Biochemist: A lysine sits on a strand of the target, a DUF4871 domain-containing protein from Bacillaceae, facing two aspartates of our nanobody binder.

The target: MKKRISLVIFILFFLNACTHRDEPYWGLSATFTKDGMTLYGKEDRFGMTKMNGEMDEPEFPVEKGRLYKLYFFDNSKDLTGKKYKMVGTHKDSSKTMELYQQEIMGRQSEAKFGLNQKGLWKIVILIEDEEYSSFVVEAR

The starting nanobody, numbered sequentially rather than by an antibody scheme: EVKLVESGGGLVQPGGSLRLSCAASGSITSFRDLGWYRQTPGKQRDLVADIINEVFPLYGDSVKGRFTISRDNTKNTVYLQMNSLKPEDTAVYYCYGILRNGGEYWGQGTQVTVSS

The predicted pose of the binder on its target:
């Protein structure tokens, strides 16, 4: 009797914790400056910036592709030779798409992708299937 | 075994035009990305143009407005229309593709020379 009650309580606690913990945050992420660059991402963790287009063009345009330089700032692990995967989720449609994947070389990489809808997108960087960083950008 | 074969390179005067073709040996729709890079001696290969996920065109800044990338799925071919050519466009042009399953493929390259 007592063991069955404990199992039921554990299951209910687990379900509530997972639901509450995983609720998405959709506030637009602040850019930051590092080494004279304005970067999109998470300070001290990950940064990206466009490598093409005029200064006044959107960083994340809709319906055309863009080339990005990527920086991996976490020095606690050797990332050389590992692959990242970049995934985007569009807030208003809830649609998820794989944006790019590539090898990390010298704590840097590149990405090529386009976004197909205006508005907020959550970008998640995965390394070995684990979240490395995430941030919210606006496609325009 | 995927194969990319370029054609259409050659010698052209400044201000001239060329059209490059890249024929794929399999279905072109198996490529996530298919486009063009170029290389001059002593330099790294640079992005020229790409069609990402079949629908998103991407151009390097030095060619934007002068070059147009297009694809024809019925001919399994991607094209690069190069207009208003300049001497700095002189390079070996490589077709490059990334399959949806992650494989990367390069063509053998075709020389484009822009000179008077």
């Amino acid at each position: 009797m007592k063991k069955r009650i404990s199992l039921v309580i554990f299951i209910l606690f687990f379900l509530n914790a997972c639901t509450h913990r995983d609720e998405p945050y959709w506030g637009l992420s602040a850019t930051f400056t590092k080494d004279g660059m304005t970067l999109y991402g998470k300070e001290d963790r990950f940064g990206m910036t466009k490598m093409n287009g005029e200064m006044d063009e959107p960083e994340f345009p809709v319906e055309k592709g863009r080339l990005y330089k990527l920086y991996f700032f976490d020095n606690s692990k050797d990332l050389t030779g590992k692959k990242y995967k970049m995934v985007g989720t569009h807030k208003d449609s809830s649609k998820t798409m794989e944006l790019y994947q590539q090898e990390i070389m010298g704590r840097q990489s590149e990405a090529k992708f386009g976004l197909n809808q205006k508005g907020l997108w959550k970008i998640v960087i995965l390394i070995e299937d684990e979240e490395y960083s995430s941030f919210v950008v606006e496609a325009r | 075994e995927v194969k990319l074969v370029e054609s259409g390179g050659g010698l052209v005067q400044p201000g001239g035009s060329l059209r490059l073709s890249c024929a794929a040996s399999g279905s072109i729709t198996s490529f996530r990305d298919l486009g063009w890079y170029r290389q001059t001696p002593g330099k790294q290969r640079d992005l020229v143009a790409d069609i990402i996920n079949e629908v998103f065109p991407l151009y390097g800044d030095s060619v934007k407005g002068r070059f147009t990338i297009s694809r024809d799925n019925t001919k399994n071919t991607v094209y690069l229309q190069m207009n208003s050519l300049k001497p700095e466009d002189t390079a070996v042009y490589y077709c490059y593709g990334i399959l949806r399953n992650g494989g990367e493929y390069w063509g053998q390259g075709t020389q484009v020379t822009v000179s008077s």

Structural biologist: That is the target's Lys112, salt-bridged to the binder's Asp33 and Asp50. All structures here are modeled, so every effect on binding is a prediction. Substitutions are in the nanobody, and the partners I name are the target's.

Biochemist: The first round combines N53R, P57V and Y96F. Asn53 grazes Met97, Pro57 makes a backbone hydrogen bond with Gly65, and Tyr96 brushes Lys112. Does the target get a stronger partner?

Structural biologist: No, a far weaker one is predicted. No reliable complex emerges, and no single substitution can be blamed.

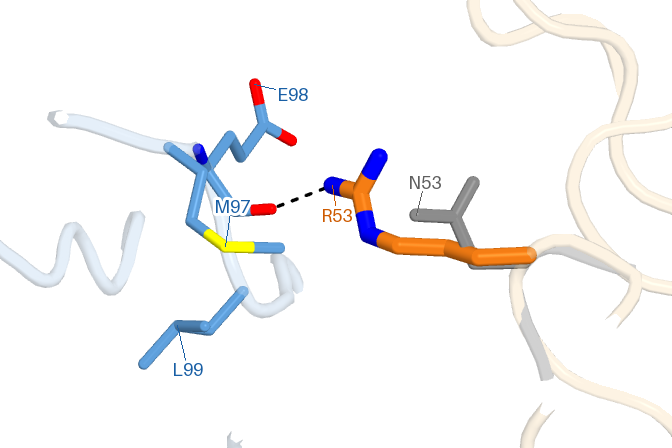
N53R near Met97, Glu98 and Leu99, with the old side chain gray, the new one orange and target residues blue. In every panel, a dashed line is a polar contact in that particular model; the text counts only contacts that most of the models share.

Biochemist: Phe56, in CDR2, rests against Glu63, Lys64, Gly114, Leu115 and Asn116. With F56W, which way would binding move?

Structural biologist: Downward, most likely. Tryptophan loses Leu115, and the neighboring backbone bond to Gly65 disappears, although the binder's Arg32 gains one to Lys112's backbone. The larger ring probably fits less well.

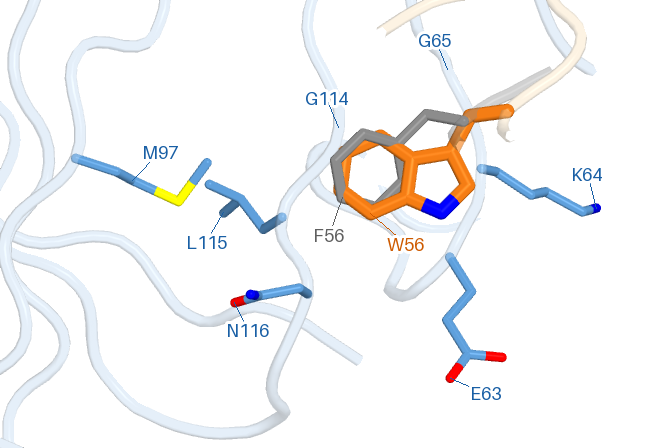
F56W beside target residues 63–65, Met97 and 114–116.

Biochemist: Take F56L, L58F and Y59F together. Besides Phe56's contacts, Leu58 lies against Gly65, Arg66 and Lys112, and Tyr59's backbone bonds to Asn52. Is binding impaired?

Structural biologist: Yes, severely, in the prediction. With three CDR2 side chains altered and no dependable placement, the cause stays unresolved.

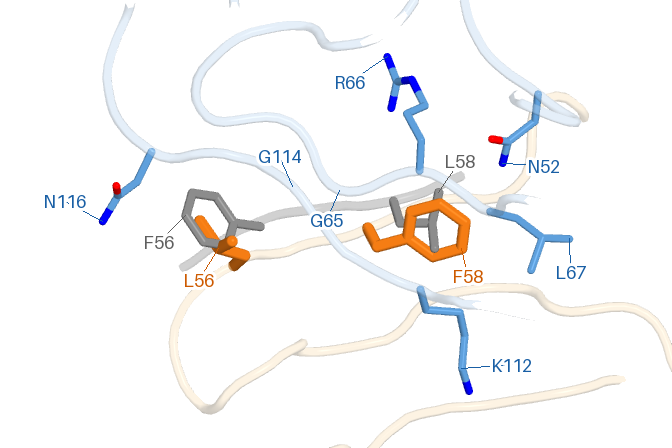
F56L and L58F near the target's Gly65, Arg66, Lys112 and Gly114.

Biochemist: Ile52 contacts Lys112 and Phe113, Ile98 contacts Tyr100, and Phe56 sits between its two loops. Following I52D, F56T and I98V, how does the binder compare with the parent sequence?

Structural biologist: It is predicted to bind far worse, finding no settled position. All three remove hydrophobic surface, a plausible shared cause.

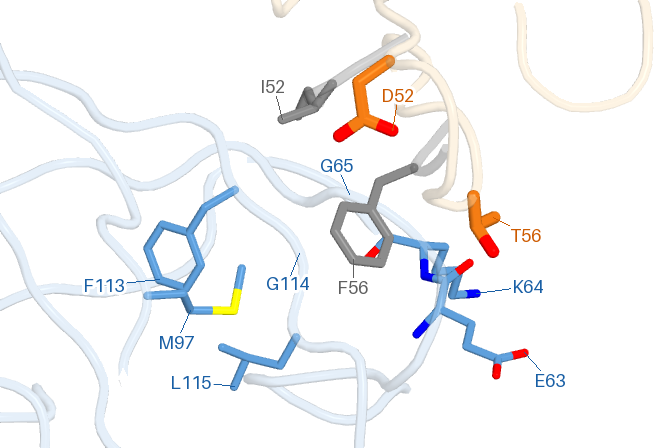
F56T and I52D overlaid on the parent's pose, near the target's Glu63, Phe113 and Leu115.

Biochemist: If D50G replaced one of the aspartates paired with Lys112, would binding suffer?

Structural biologist: Yes, it is expected to suffer badly, with no convincing complex left. Glycine offers no charge, so that salt bridge looks like an anchor.

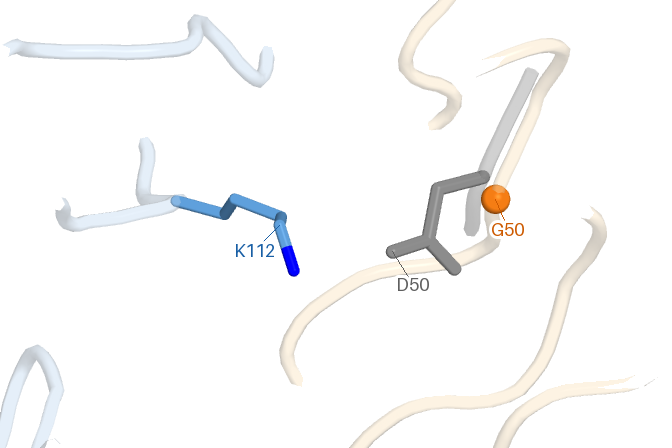
D50G next to the target's Lys112.

Biochemist: Verdict on P57L, where proline bonds to Gly65 through the backbone?

Structural biologist: Predicted beneficial, and it becomes the parent sequence. The Gly65 bond survives. Elsewhere, the binder's Arg32 trades its bond to Leu99 for a salt bridge with Glu98, Asp33 bonds to Tyr100, and Leu58 reaches Leu67, while Ile98 loosens from Tyr100. Removing proline's ring may let the backbone settle more comfortably.

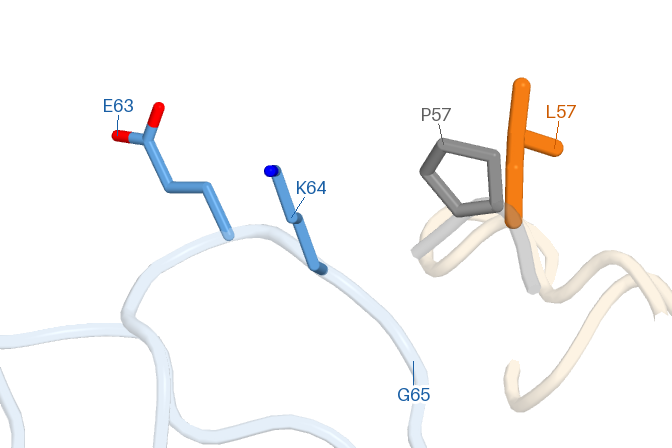
P57L alongside the target's Glu63, Lys64 and Gly65.

Biochemist: Now D33G, N53A and L58D. Asp33 holds Tyr100 and Lys112, Asn53 has no steady partner, and Leu58 spans Gly65, Arg66, Leu67 and Lys112. Do they make a stronger partner?

Structural biologist: No, a much weaker one is expected, with no trustworthy placement. Losing a salt bridge or putting charge into a packed position could each contribute.

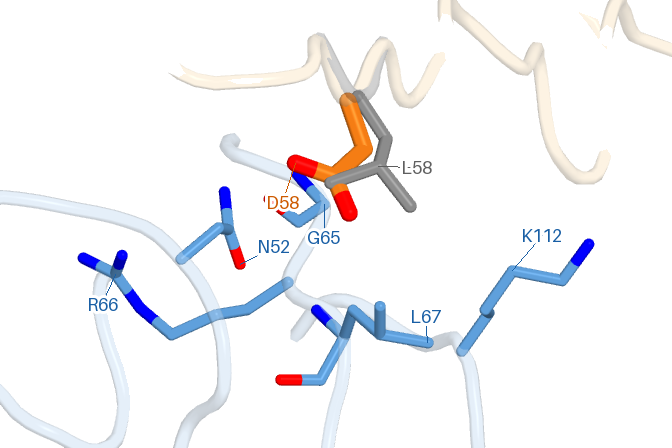
L58D overlaid on the parent's pose, near the target's Gly65, Arg66, Leu67 and Lys112.

Biochemist: Suppose the parent sequence acquires I52G, L57Y and I98F. Ile52 leans on Lys112 and Phe113, Leu57 bonds to Gly65, and Ile98 skims Tyr100. Where does binding go?

Structural biologist: Most likely sharply downward, as no clear complex forms. Glycine could leave a gap and the aromatics could crowd their neighbors, but the effects are inseparable.

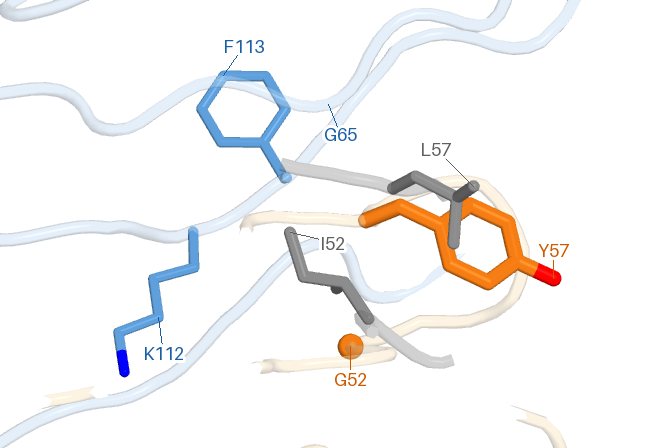
I52G and L57Y near the target's Gly65, Lys112 and Phe113.

Biochemist: Arg32, in CDR1, pairs with Glu98 and lies on Tyr100, Tyr96 grazes Gln102 and Lys112, and Gly102 has no lasting contact. Do R32S, Y96F and G102D impair binding?

Structural biologist: Yes, heavily, by prediction. Ser32 and Asp102 hold nothing steadily, Phe96 only brushes Lys112, and the binder's Lys64 switches from Glu57 to Glu54. Losing arginine's reach is a likely cause, though it isn't isolated.

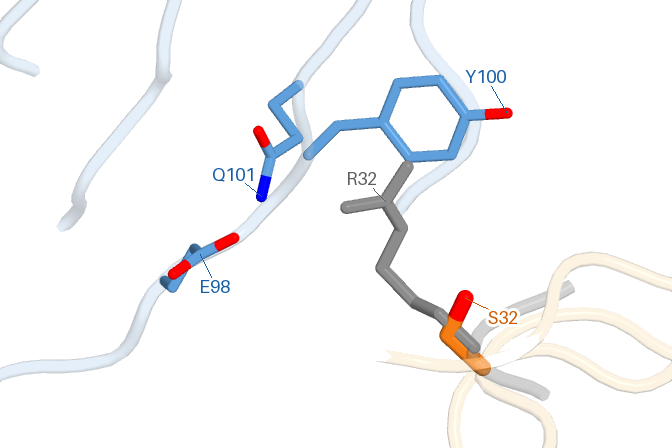
R32S near the target's Glu98, Tyr100 and Gln101.

Biochemist: Phe56 still touches Glu63, Lys64 and residues 114–116. How does F56L alone compare with the parent sequence?

Structural biologist: Its modeled binding is worse. Leucine keeps only Glu63 and Gly114, and the binder's Ile52 loses Phe113. It seems too small to replace the ring.

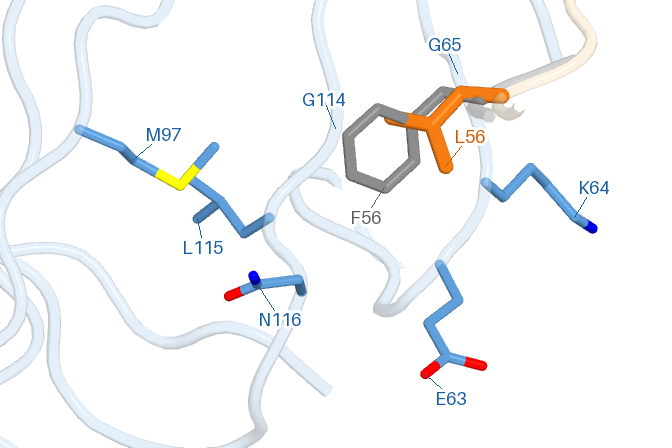
F56L beside target residues 63–65, Met97 and 114–116.

Biochemist: Would binding suffer with D33K, where aspartate engages Tyr100 and Lys112?

Structural biologist: Yes, greatly, the prediction says, and no credible arrangement remains. Reversing the charge presumably turns attraction to Lys112 into repulsion.

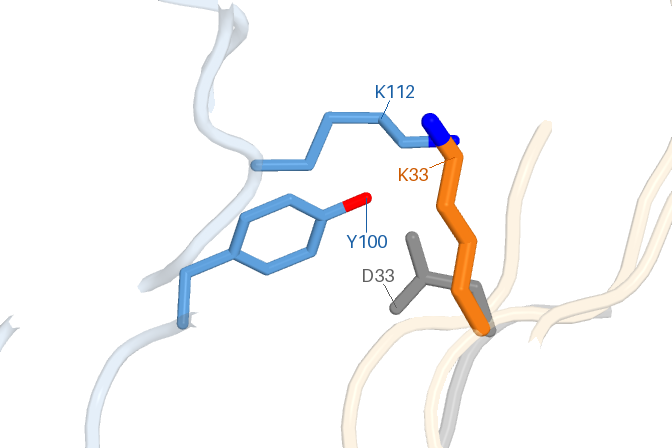
D33K overlaid on the parent's pose, beside the target's Tyr100 and Lys112.

Biochemist: Val55, in CDR2, makes no persistent contact. Verdict on V55R?

Structural biologist: Beneficial in the model, so it joins P57L in the parent sequence. Arginine forms a salt bridge with Glu63. That apparently outweighs Arg32 releasing Glu98 and Phe56 slipping off Lys64.

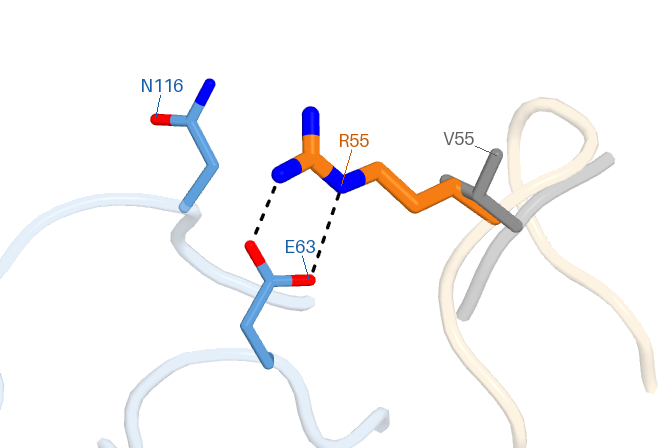
V55R near the target's Glu63 and Asn116.

Biochemist: Leu58 covers Gly65, Arg66, Leu67 and Lys112. Does L58V give the target a stronger partner?

Structural biologist: No, a far weaker one is computed. Valine loses Leu67 and Lys112, and the binder's Ile52 loses Phe113. The shorter side chain probably cannot span both strands.

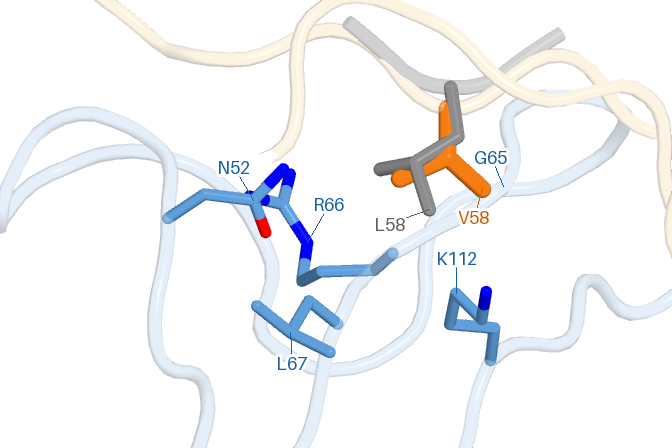
L58V among the target's Asn52, Gly65, Arg66, Leu67 and Lys112.

Biochemist: Phe56 now contacts Glu63 and residues 114–116. Which direction would F56V take binding?

Structural biologist: Steeply downward, most likely, without any reliable docking. Given the tryptophan and leucine results, this spot appears to suit phenylalanine's size and flat shape.

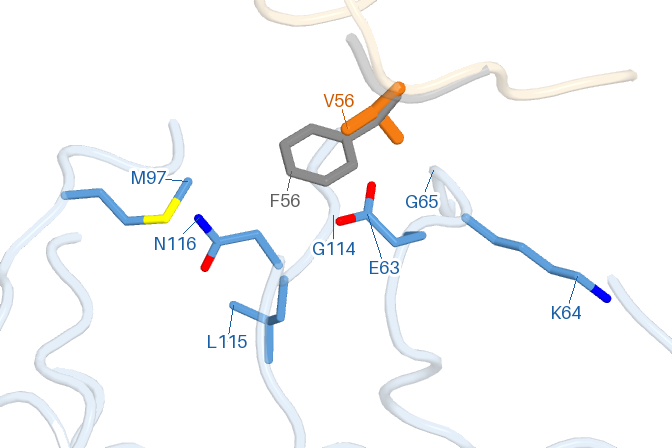
F56V overlaid on the parent's pose, beside target residues 63–65, Met97 and 114–116.

Biochemist: Tyr59's backbone bonds to Asn52, while in CDR3, Ile98 grazes Tyr100 and Gln102, and Asn101 has no steady partner. Is binding impaired by Y59E, I98Q and N101S?

Structural biologist: Not at all; it is predicted to improve, and all three are kept. Glu59 preserves the Asn52 bond, Gln98 hydrogen-bonds to Tyr100 and lies against it, and Ser101's backbone bonds to Lys83. The binder's Arg32 exchanges Gln101's backbone for those of Leu99 and Lys112, Phe56 regains Lys64, and Asp33 releases Tyr100. The new polar contacts may help, but credit stays shared.

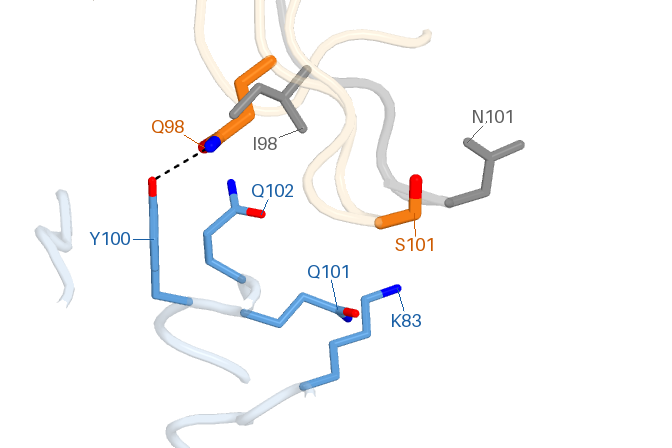
I98Q and N101S near the target's Lys83, Tyr100, Gln101 and Gln102.

Biochemist: Which design comes out best overall?

Structural biologist: That one, carrying V55R, P57L, Y59E, I98Q and N101S. Its modeled interface is confident, and its predicted binding is far better than the start's.

Its sequence: EVKLVESGGGLVQPGGSLRLSCAASGSITSFRDLGWYRQTPGKQRDLVADIINERFLLEGDSVKGRFTISRDNTKNTVYLQMNSLKPEDTAVYYCYGQLRSGGEYWGQGTQVTVSS

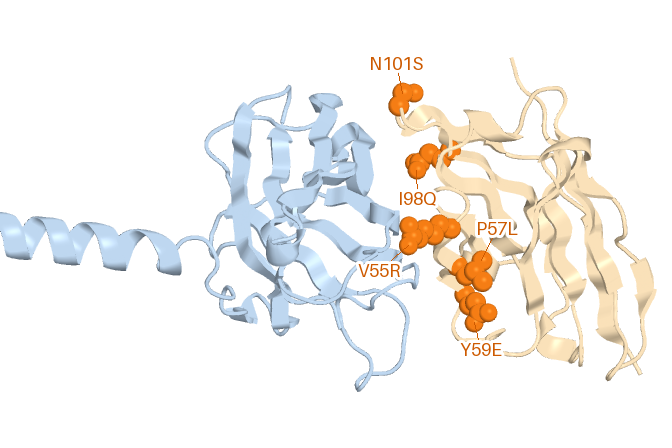
The final complex, with the target pale blue, the binder pale orange and side chains that differ from the start as orange spheres.

Biochemist: So what does this target want?

Structural biologist: The predictions favor aspartates at binder positions 33 and 50 around the target's Lys112, with Ile52 and Leu58 packed nearby. They favor phenylalanine at 56 between the target's loops, arginine at 55 facing Glu63, and leucine over proline at 57. Less certainly, they support Arg32 and Gln98 against the target's Tyr100. They argue against removing or reversing the charges facing Lys112, shortening Leu58, or making Phe56 larger or smaller.